Student: What surface of the target does this binder cover?

Tutor: A mostly helical face of a DUF2513 domain-containing protein from Eubacteriales, where hydrophobic side chains lie among polar and charged ones. The 65-residue minibinder meets it mainly with helix 2, supported by helix 1. Every structure and outcome here is computed, and none is measured.

Student: The target sequence is: MKLNPDCMRDILLVMEDIPYDESLSFSKLSNELTSYNEDDLRYSCLKLYEAGFIEVLKRETNHGTLILKIRDITYTGHQSLADIRSDNVWSKTKGVLSKVGSNSVSTISQVASGILTLIIKSELGIT

The starting binder is: MSERERIRRAIEFLEALRAKLQRQLEQARRSGGGSSNTLIIIWILVYVISQIDEMLADLRRRQAQ

This is the structural model for those sequences.
């Protein structure tokens, strides 16, 4: 299933407005973000969890992980949202992501090599 | 080389690449959000791994036929 980055950001924005010590059930999340279908929301929640941006209550099923509720945004999730809240920064971020949309093994390999190079440059302080 | 062999080799390559990128994702998460570059790299890694997973699902369906 194709990942929708706007859905991912919108989930974080909703969670930011949740009061301290509260969690958000998946059904309430779906009611808050009616422009996305449930599959986009479930997939986006799973990817945010894998990114380490949210804490969740989940259940493992024969067909994979089911996210039941979002407990909280993590520290790194808050830091990420501070960066991507800006529509200018978000648009530039999406520009990078759009280059990954190929189904070609050779293209995905080239993109992955570029990411690994960026990581090395970032760790060495080279820009 | 047969189509089935090409599919099998593509799956093996993508699985190895996914594992490498997943390790980088885990390392980036442990380093925390010290910089905006690290956080953007996490977004990109999650997205690329998701694209590889879609490619793997398609190839595995074709292999089963």
């Amino acid at each position: 299933m194709k990942l929708n980055p706007d859905c991912m950001r919108d989930i974080l924005l909703v969670m930011e407005d949740i009061p301290y010590d509260e969690s958000l059930s998946f059904s309430k999340l779906s009611n808050e973000l009616t422009s996305y279908n449930e599959d986009d929301l479930r997939y986006s929640c799973l990817k945010l969890y894998e990114a380490g941006f949210i804490e969740v209550l989940k259940r493992e099923t024969n067909h994979g992980t089911l996210i039941l509720k979002i407990r909280d945004i993590t520290y790194t999730g808050h830091q990420s949202l501070a960066d991507i809240r800006s529509d200018n920064v978000w648009s530039k971020t999406k520009g990078v992501l759009s280059k990954v949309g190929s189904n070609s093994v050779s293209t995905i390999s080239q993109v992955a090599s570029g990411i690994l190079t960026l990581i090395i440059k970032s760790e060495l302080g080279i820009t | 080389m047969s189509e089935r062999e090409r599919i099998r080799r593509a799956i093996e390559f993508l699985e190895a690449l996914r594992a490498k990128l997943q390790r980088q994702l885990e390392q980036a998460r442990r380093s925390g959000g010290g910089s905006s570059n690290t956080l953007i790299i996490i977004w990109i890694l999650v997205y690329v791994i998701s694209q590889i997973d879609e490619m793997l699902a398609d190839l595995r369906r074709r292999q089963a036929q």

Each step is compared with the incumbent, the best design so far. What does L45→F do in the binder's helix 2?

Tutor: It is expected to hurt. Binder L45 rests against target I115, and the variant cannot be placed reliably, so its new contacts are unknown. Both side chains are hydrophobic, which suggests that a rigid ring fits this spot less well than a branched chain.

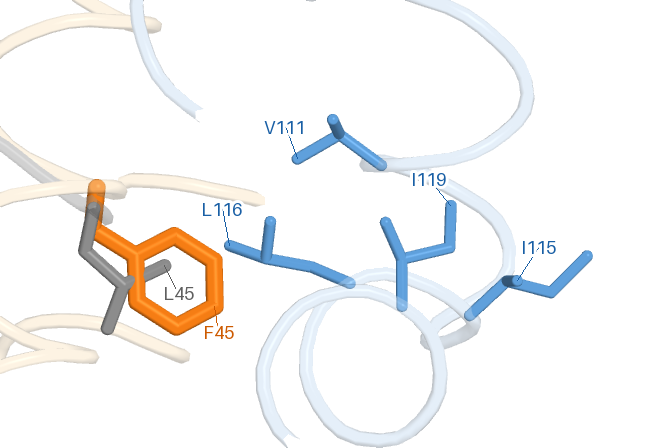
Binder L45→F near target V111, I115, L116 and I119, with the old side chain gray, the new one orange and target residues blue. Only one of the repeated predictions is pictured each time, with dashes for its possible hydrogen bonds; some don't hold up in repeat predictions, and the text doesn't count them.

Student: What about L14→E in helix 1 with L39→A in helix 2?

Tutor: The calculation disfavors the pair. Binder L14 touches target V105, while binder L39 lies against target Q79 and S80. The variant's position is uncertain. Glutamate may put charge beside a nonpolar patch, and alanine may leave a gap, but their effects cannot be separated.

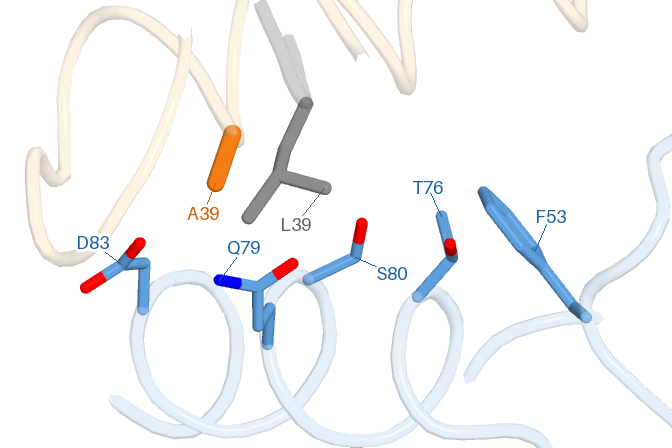
Binder L39→A beside target T76, Q79 and S80.

Student: And S36→D, L39→K and V46→G, all in helix 2?

Tutor: They are predicted to destabilize the complex greatly. Binder S36 hydrogen-bonds to target D83, which an aspartate could repel. Lysine puts charge where binder L39 packs, and glycine removes the side chain that meets target K47 and A51, perhaps loosening the helix too. Without a dependable structure, these remain inferences.

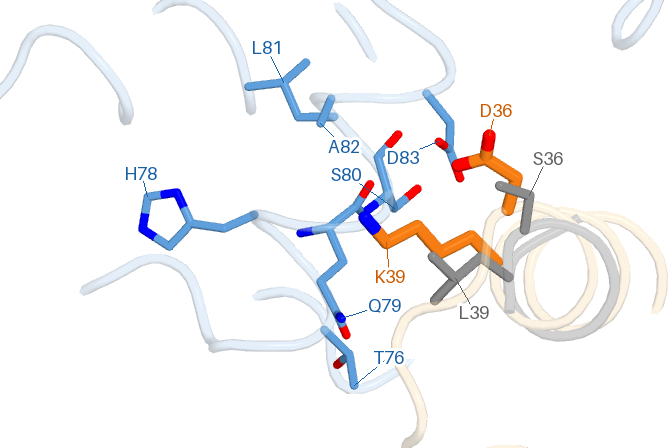
Binder L39→K and S36→D, overlaid on the incumbent's pose, near target Q79, S80 and D83.

Student: How do L39→H, V46→Q and D53→Y fare on the same helix?

Tutor: This set is strongly disfavored by the calculation. Two nonpolar packing residues become polar, and binder D53 gives up the charge behind its salt bridge with target K47. Any of these could matter, and no trustworthy arrangement emerges to tell them apart.

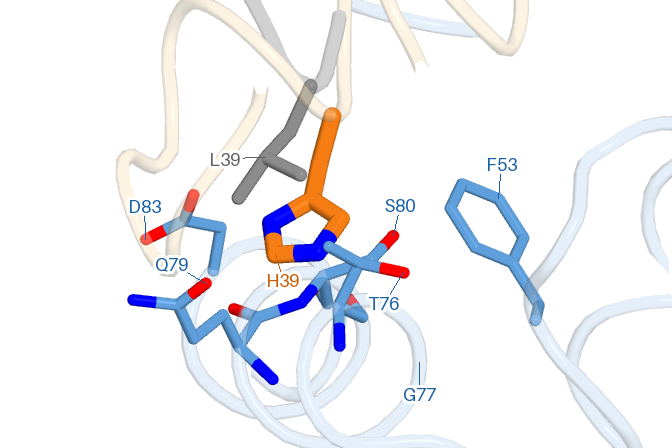
Binder L39→H, overlaid on the incumbent's pose, near target T76, Q79 and S80.

Student: What happens with I42→L alone?

Tutor: It is predicted to destabilize the complex. Binder I42, in helix 2, nestles against target A51 and F53. Where leucine would sit is unclear, but it has the same size and a different branch point, so this patch probably responds to shape as well as hydrophobicity.

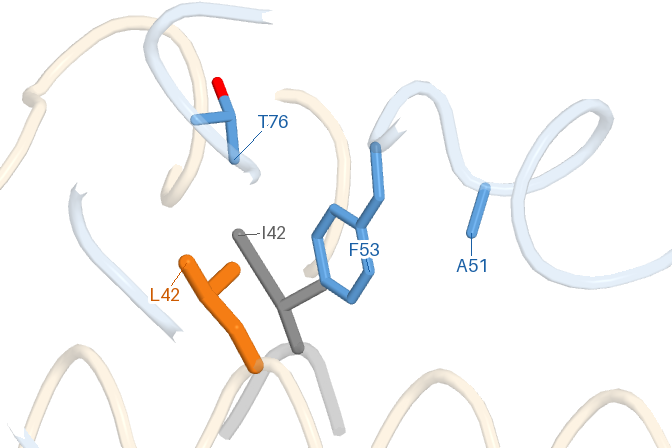
Binder I42→L next to target A51, F53 and T76.

Student: Suppose helix 2 takes S36→N and V48→Y.

Tutor: That is expected to hurt. Asparagine may not reproduce the serine's hydrogen bond to target D83, and tyrosine may crowd the space that binder V48 fills against target V100 and I115. The variant is modelled too uncertainly to confirm either idea.

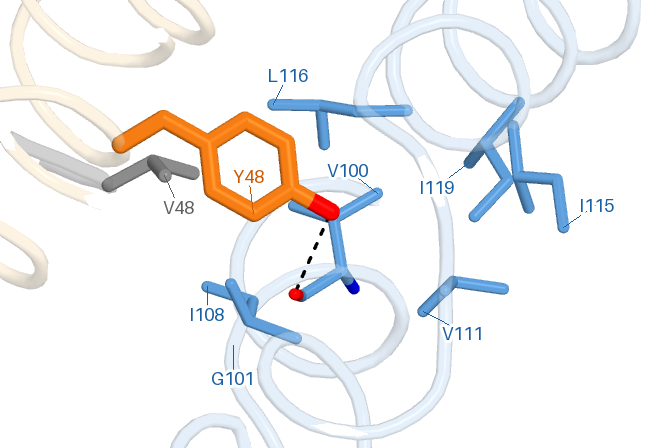
Binder V48→Y among target V100, I108, V111 and I115.

Student: What does W43→F do?

Tutor: The calculation disfavors it heavily, and the starting design remains the incumbent. Binder W43 reaches from helix 2 into a pocket of target M8, L12, F53, I84 and W90, and hydrogen-bonds to target S80. Phenylalanine has no reliable placement. It is smaller and lacks the ring NH, so it plausibly sacrifices both packing and the hydrogen bond.

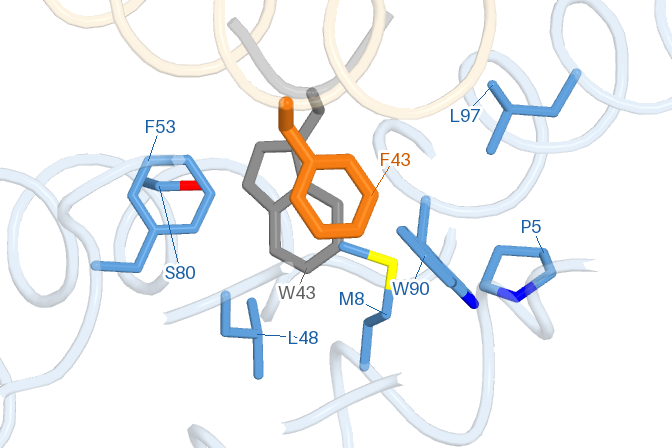
Binder W43→F with target M8, F53, S80 and W90.

Student: And its neighbor, I44→A?

Tutor: That is predicted to stabilize the complex greatly, and it becomes the incumbent. Binder I44 presses against target V96, L97 and I115, whereas alanine only grazes target L97 and V100. Helix 1 contacts change too: binder F13, L17 and Q24 lose target S109, A112 and I119, respectively, and binder R18 comes near the like-charged target K47.

Those changes do not explain the gain. Perhaps isoleucine is too bulky for helix 2 to settle comfortably, and alanine also suits a helix better.

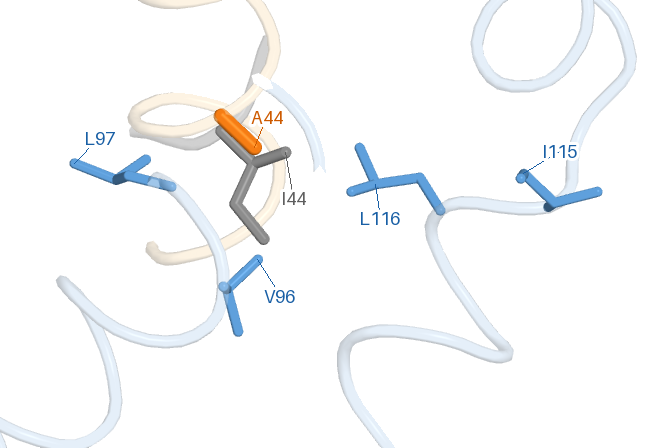
Binder I44→A near target V96, L97, I115 and L116.

Student: With binder A44 in place, what about N37→I and Y47→I in helix 2?

Tutor: Together they are expected to help, and both carry forward. Binder N37 only brushes target L124 and I126, while isoleucine there packs against target I120. At binder position 47, isoleucine keeps the tyrosine's contacts with target L3 and L97 but loses P5 and G101. The added hydrophobic contact may outweigh that loss, though neither mutation is tested alone.

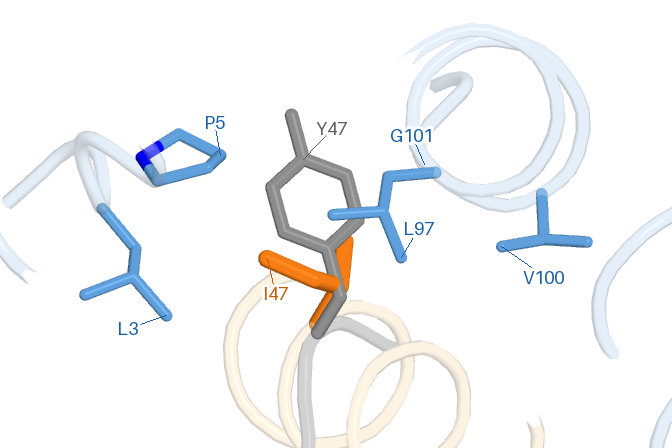
Binder Y47→I beside target L3, P5, L97 and G101.

Student: How about L17→N in helix 1, with I41→W and I52→L in helix 2?

Tutor: They are expected to hurt a great deal. Binder residue 17 keeps target S109 but loses I108, and binder residue 41 keeps target L116 but loses I120. Binder residue 52 still meets target I108. Elsewhere, binder I40, L45 and M55 lose target V96, L116 and N103, respectively. The bulky tryptophan might push the helix out of place, but the blame cannot be assigned.

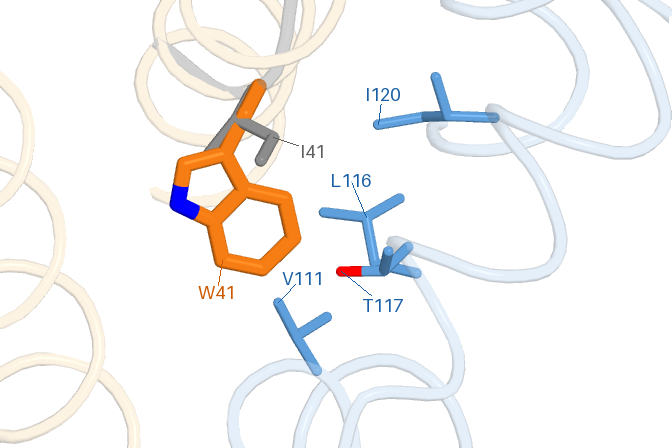
Binder I41→W near target V111, L116, T117 and I120.

Student: What does I41→A do by itself?

Tutor: It is strongly disfavored by the calculation. Binder I41 lies against target L116 and I120, and the alanine variant finds no convincing placement. A methyl group is probably too short to cover those two hydrophobic residues, a helical turn apart.

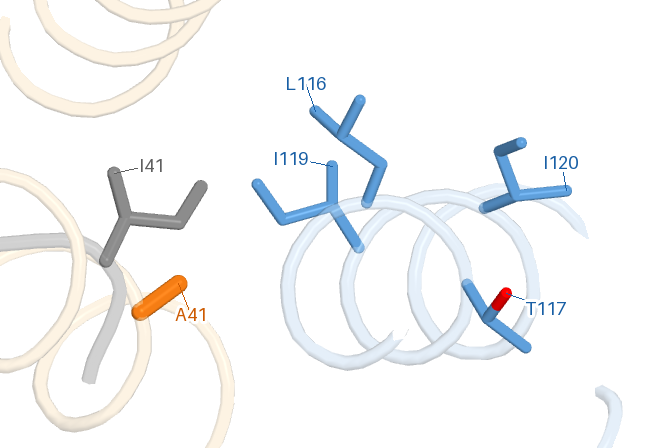
Binder I41→A with target L116, T117, I119 and I120.

Student: And I40→R with V48→E, both in helix 2?

Tutor: A large destabilization of the complex is predicted. In the incumbent, binder I40 contacts target V96 and I120, and binder V48 contacts target V100 and I108. The new geometry is unresolved, but burying charges against such nonpolar partners would likely strip away their water with little in return.

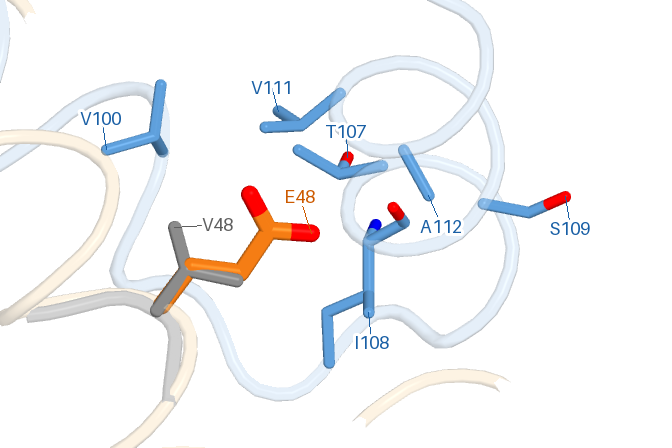
Binder V48→E, overlaid on the incumbent's pose, near target V100, I108 and V111.

Student: What comes of L25→V in helix 1 and I47→V in helix 2?

Tutor: The pair is expected to hurt badly. Binder L25 hardly reaches target E50, while binder I47 packs against target L3 and L97. Valine might fall short of that patch, and it is a poorer helix former than leucine. With no credible structure for the variant, the contacts leave the size of the penalty unexplained.

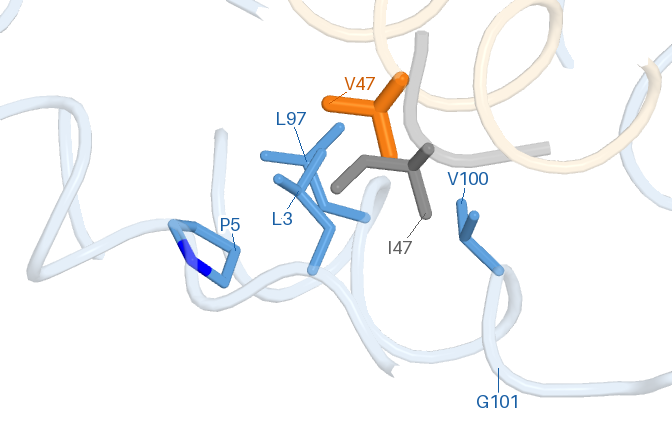
Binder I47→V beside target L3, P5 and L97.

Student: Take L17→Q and L21→A in helix 1, together with I47→Y.

Tutor: The calculation favors this combination, making it the incumbent. Binder Q17 touches target I108 and A112, where leucine touches I108 and S109. Binder L21 contacts target V111 and A112, but alanine there has no lasting partner. The restored binder Y47 regains target P5 and G101 alongside L3 and L97.

Binder Q24 also gains a hydrogen bond to the backbone of target V111, and binder V48 shifts from target I108 to V111. The smaller alanine may let helix 1 approach differently, though credit belongs to the whole set.

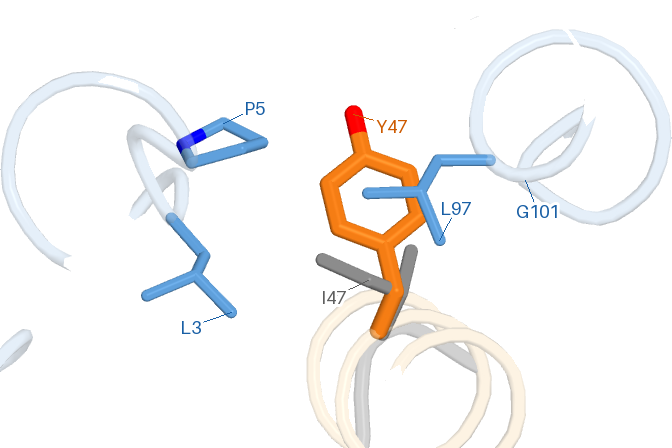
Binder I47→Y with target L3, P5, L97 and G101.

Student: What about F13→P in helix 1, with L45→R and S50→D in helix 2?

Tutor: They are predicted to destabilize the complex severely. Binder F13, L45 and S50 rest on target V105, L116 and L3, respectively. The replacements cannot be located with confidence. Proline could disrupt helix 1, and the other two would bring charges to leucine surfaces.

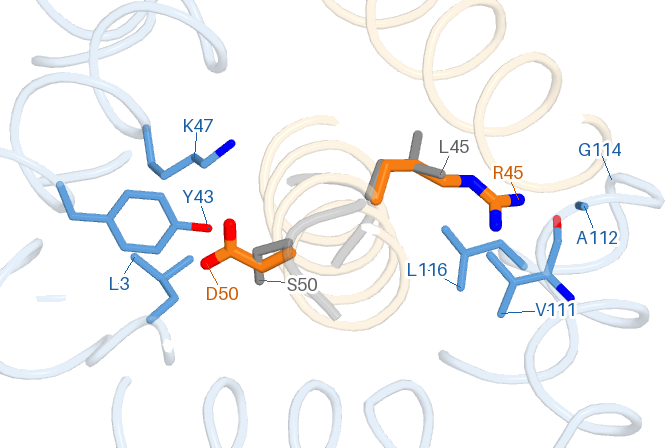
Binder L45→R and S50→D, overlaid on the incumbent's pose, near target L3, K47 and L116.

Student: And R29→M in helix 1, combined with W43→F?

Tutor: The calculation disfavors that by a wide margin. Binder R29 hydrogen-bonds to the backbone of target E50 and touches target A51, and methionine's side chain cannot donate such a bond. Binder W43 here contacts target M8, F53, I84, W90 and L97 and still bonds to S80. The variant's placement is doubtful. Since W43→F alone is costly in the starting design, it may account for much of this result.

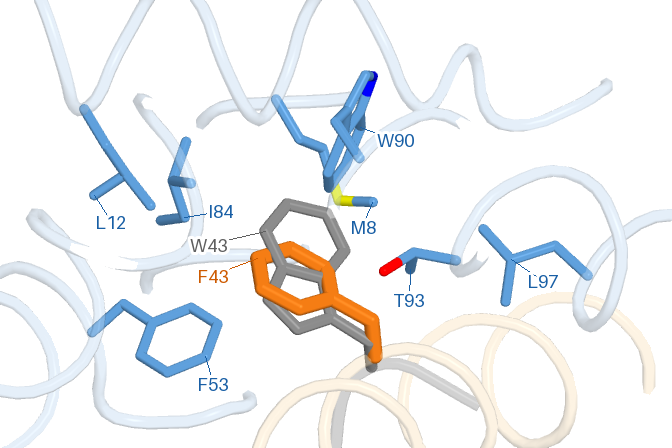
Binder W43→F among target M8, F53, I84, W90 and L97.

Student: How do G34→N in the loop and S36→N in helix 2 fare?

Tutor: They are expected to hurt, so the incumbent stays. Binder G34 skims target Q79, and asparagine there makes no consistent contact. Binder N36 only grazes target D83, without the serine's hydrogen bond. Losing that bond is a plausible cause, although replacing a flexible glycine could also strain the loop.

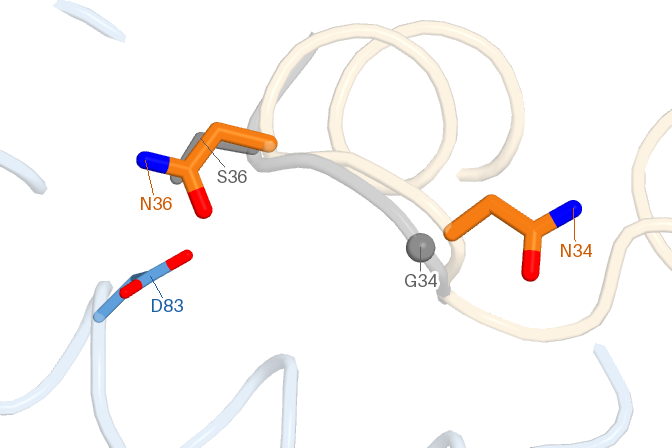
Binder S36→N and G34→N with target D83.

Student: Which design ranks best overall?

Tutor: The one carrying L17→Q, L21→A, N37→I and I44→A, with tyrosine back at binder position 47. The calculation strongly favors it over the start, and its interface is confidently predicted.

Its sequence is: MSERERIRRAIEFLEAQRAKAQRQLEQARRSGGGSSITLIIIWALVYVISQIDEMLADLRRRQAQ

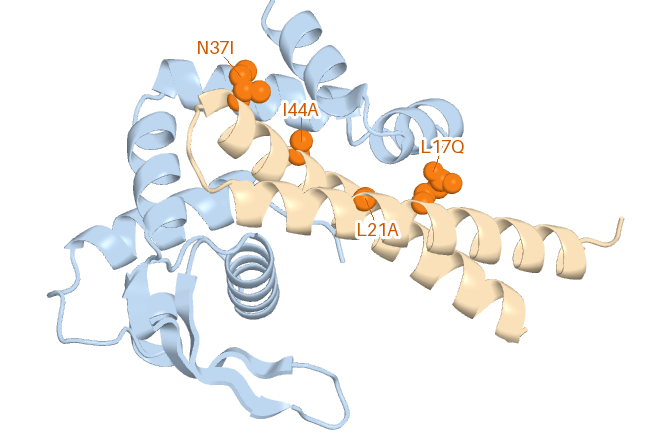
The whole final complex, with the target pale blue, the binder pale orange and side chains that differ from the start as orange spheres.

Student: So what does this target want from a binder?

Tutor: The predictions favor a closely fitted hydrophobic face on helix 2. Single mutations give the clearest evidence: binder W43 in the pocket around target M8, F53 and W90, binder I41 against target L116 and I120, and binder I42 against target A51 and F53. They also favor leucine over phenylalanine at binder position 45, and small alanine over isoleucine at 44.

Evidence from combined mutations is less direct. It supports nonpolar side chains at binder positions 39, 40, 46 and 48, and serine at 36 to bond with target D83. Tyrosine and isoleucine at binder position 47 both appear in favored designs, covering target L3 and L97. In the best design, binder Q24 and R29 add hydrogen bonds from helix 1 to the target's backbone.

The predictions argue against charges on the hydrophobic face, proline or glycine at helical contact positions, and shrinking binder I41 or W43. Even similar side chains are not interchangeable here, so match size and shape to each patch.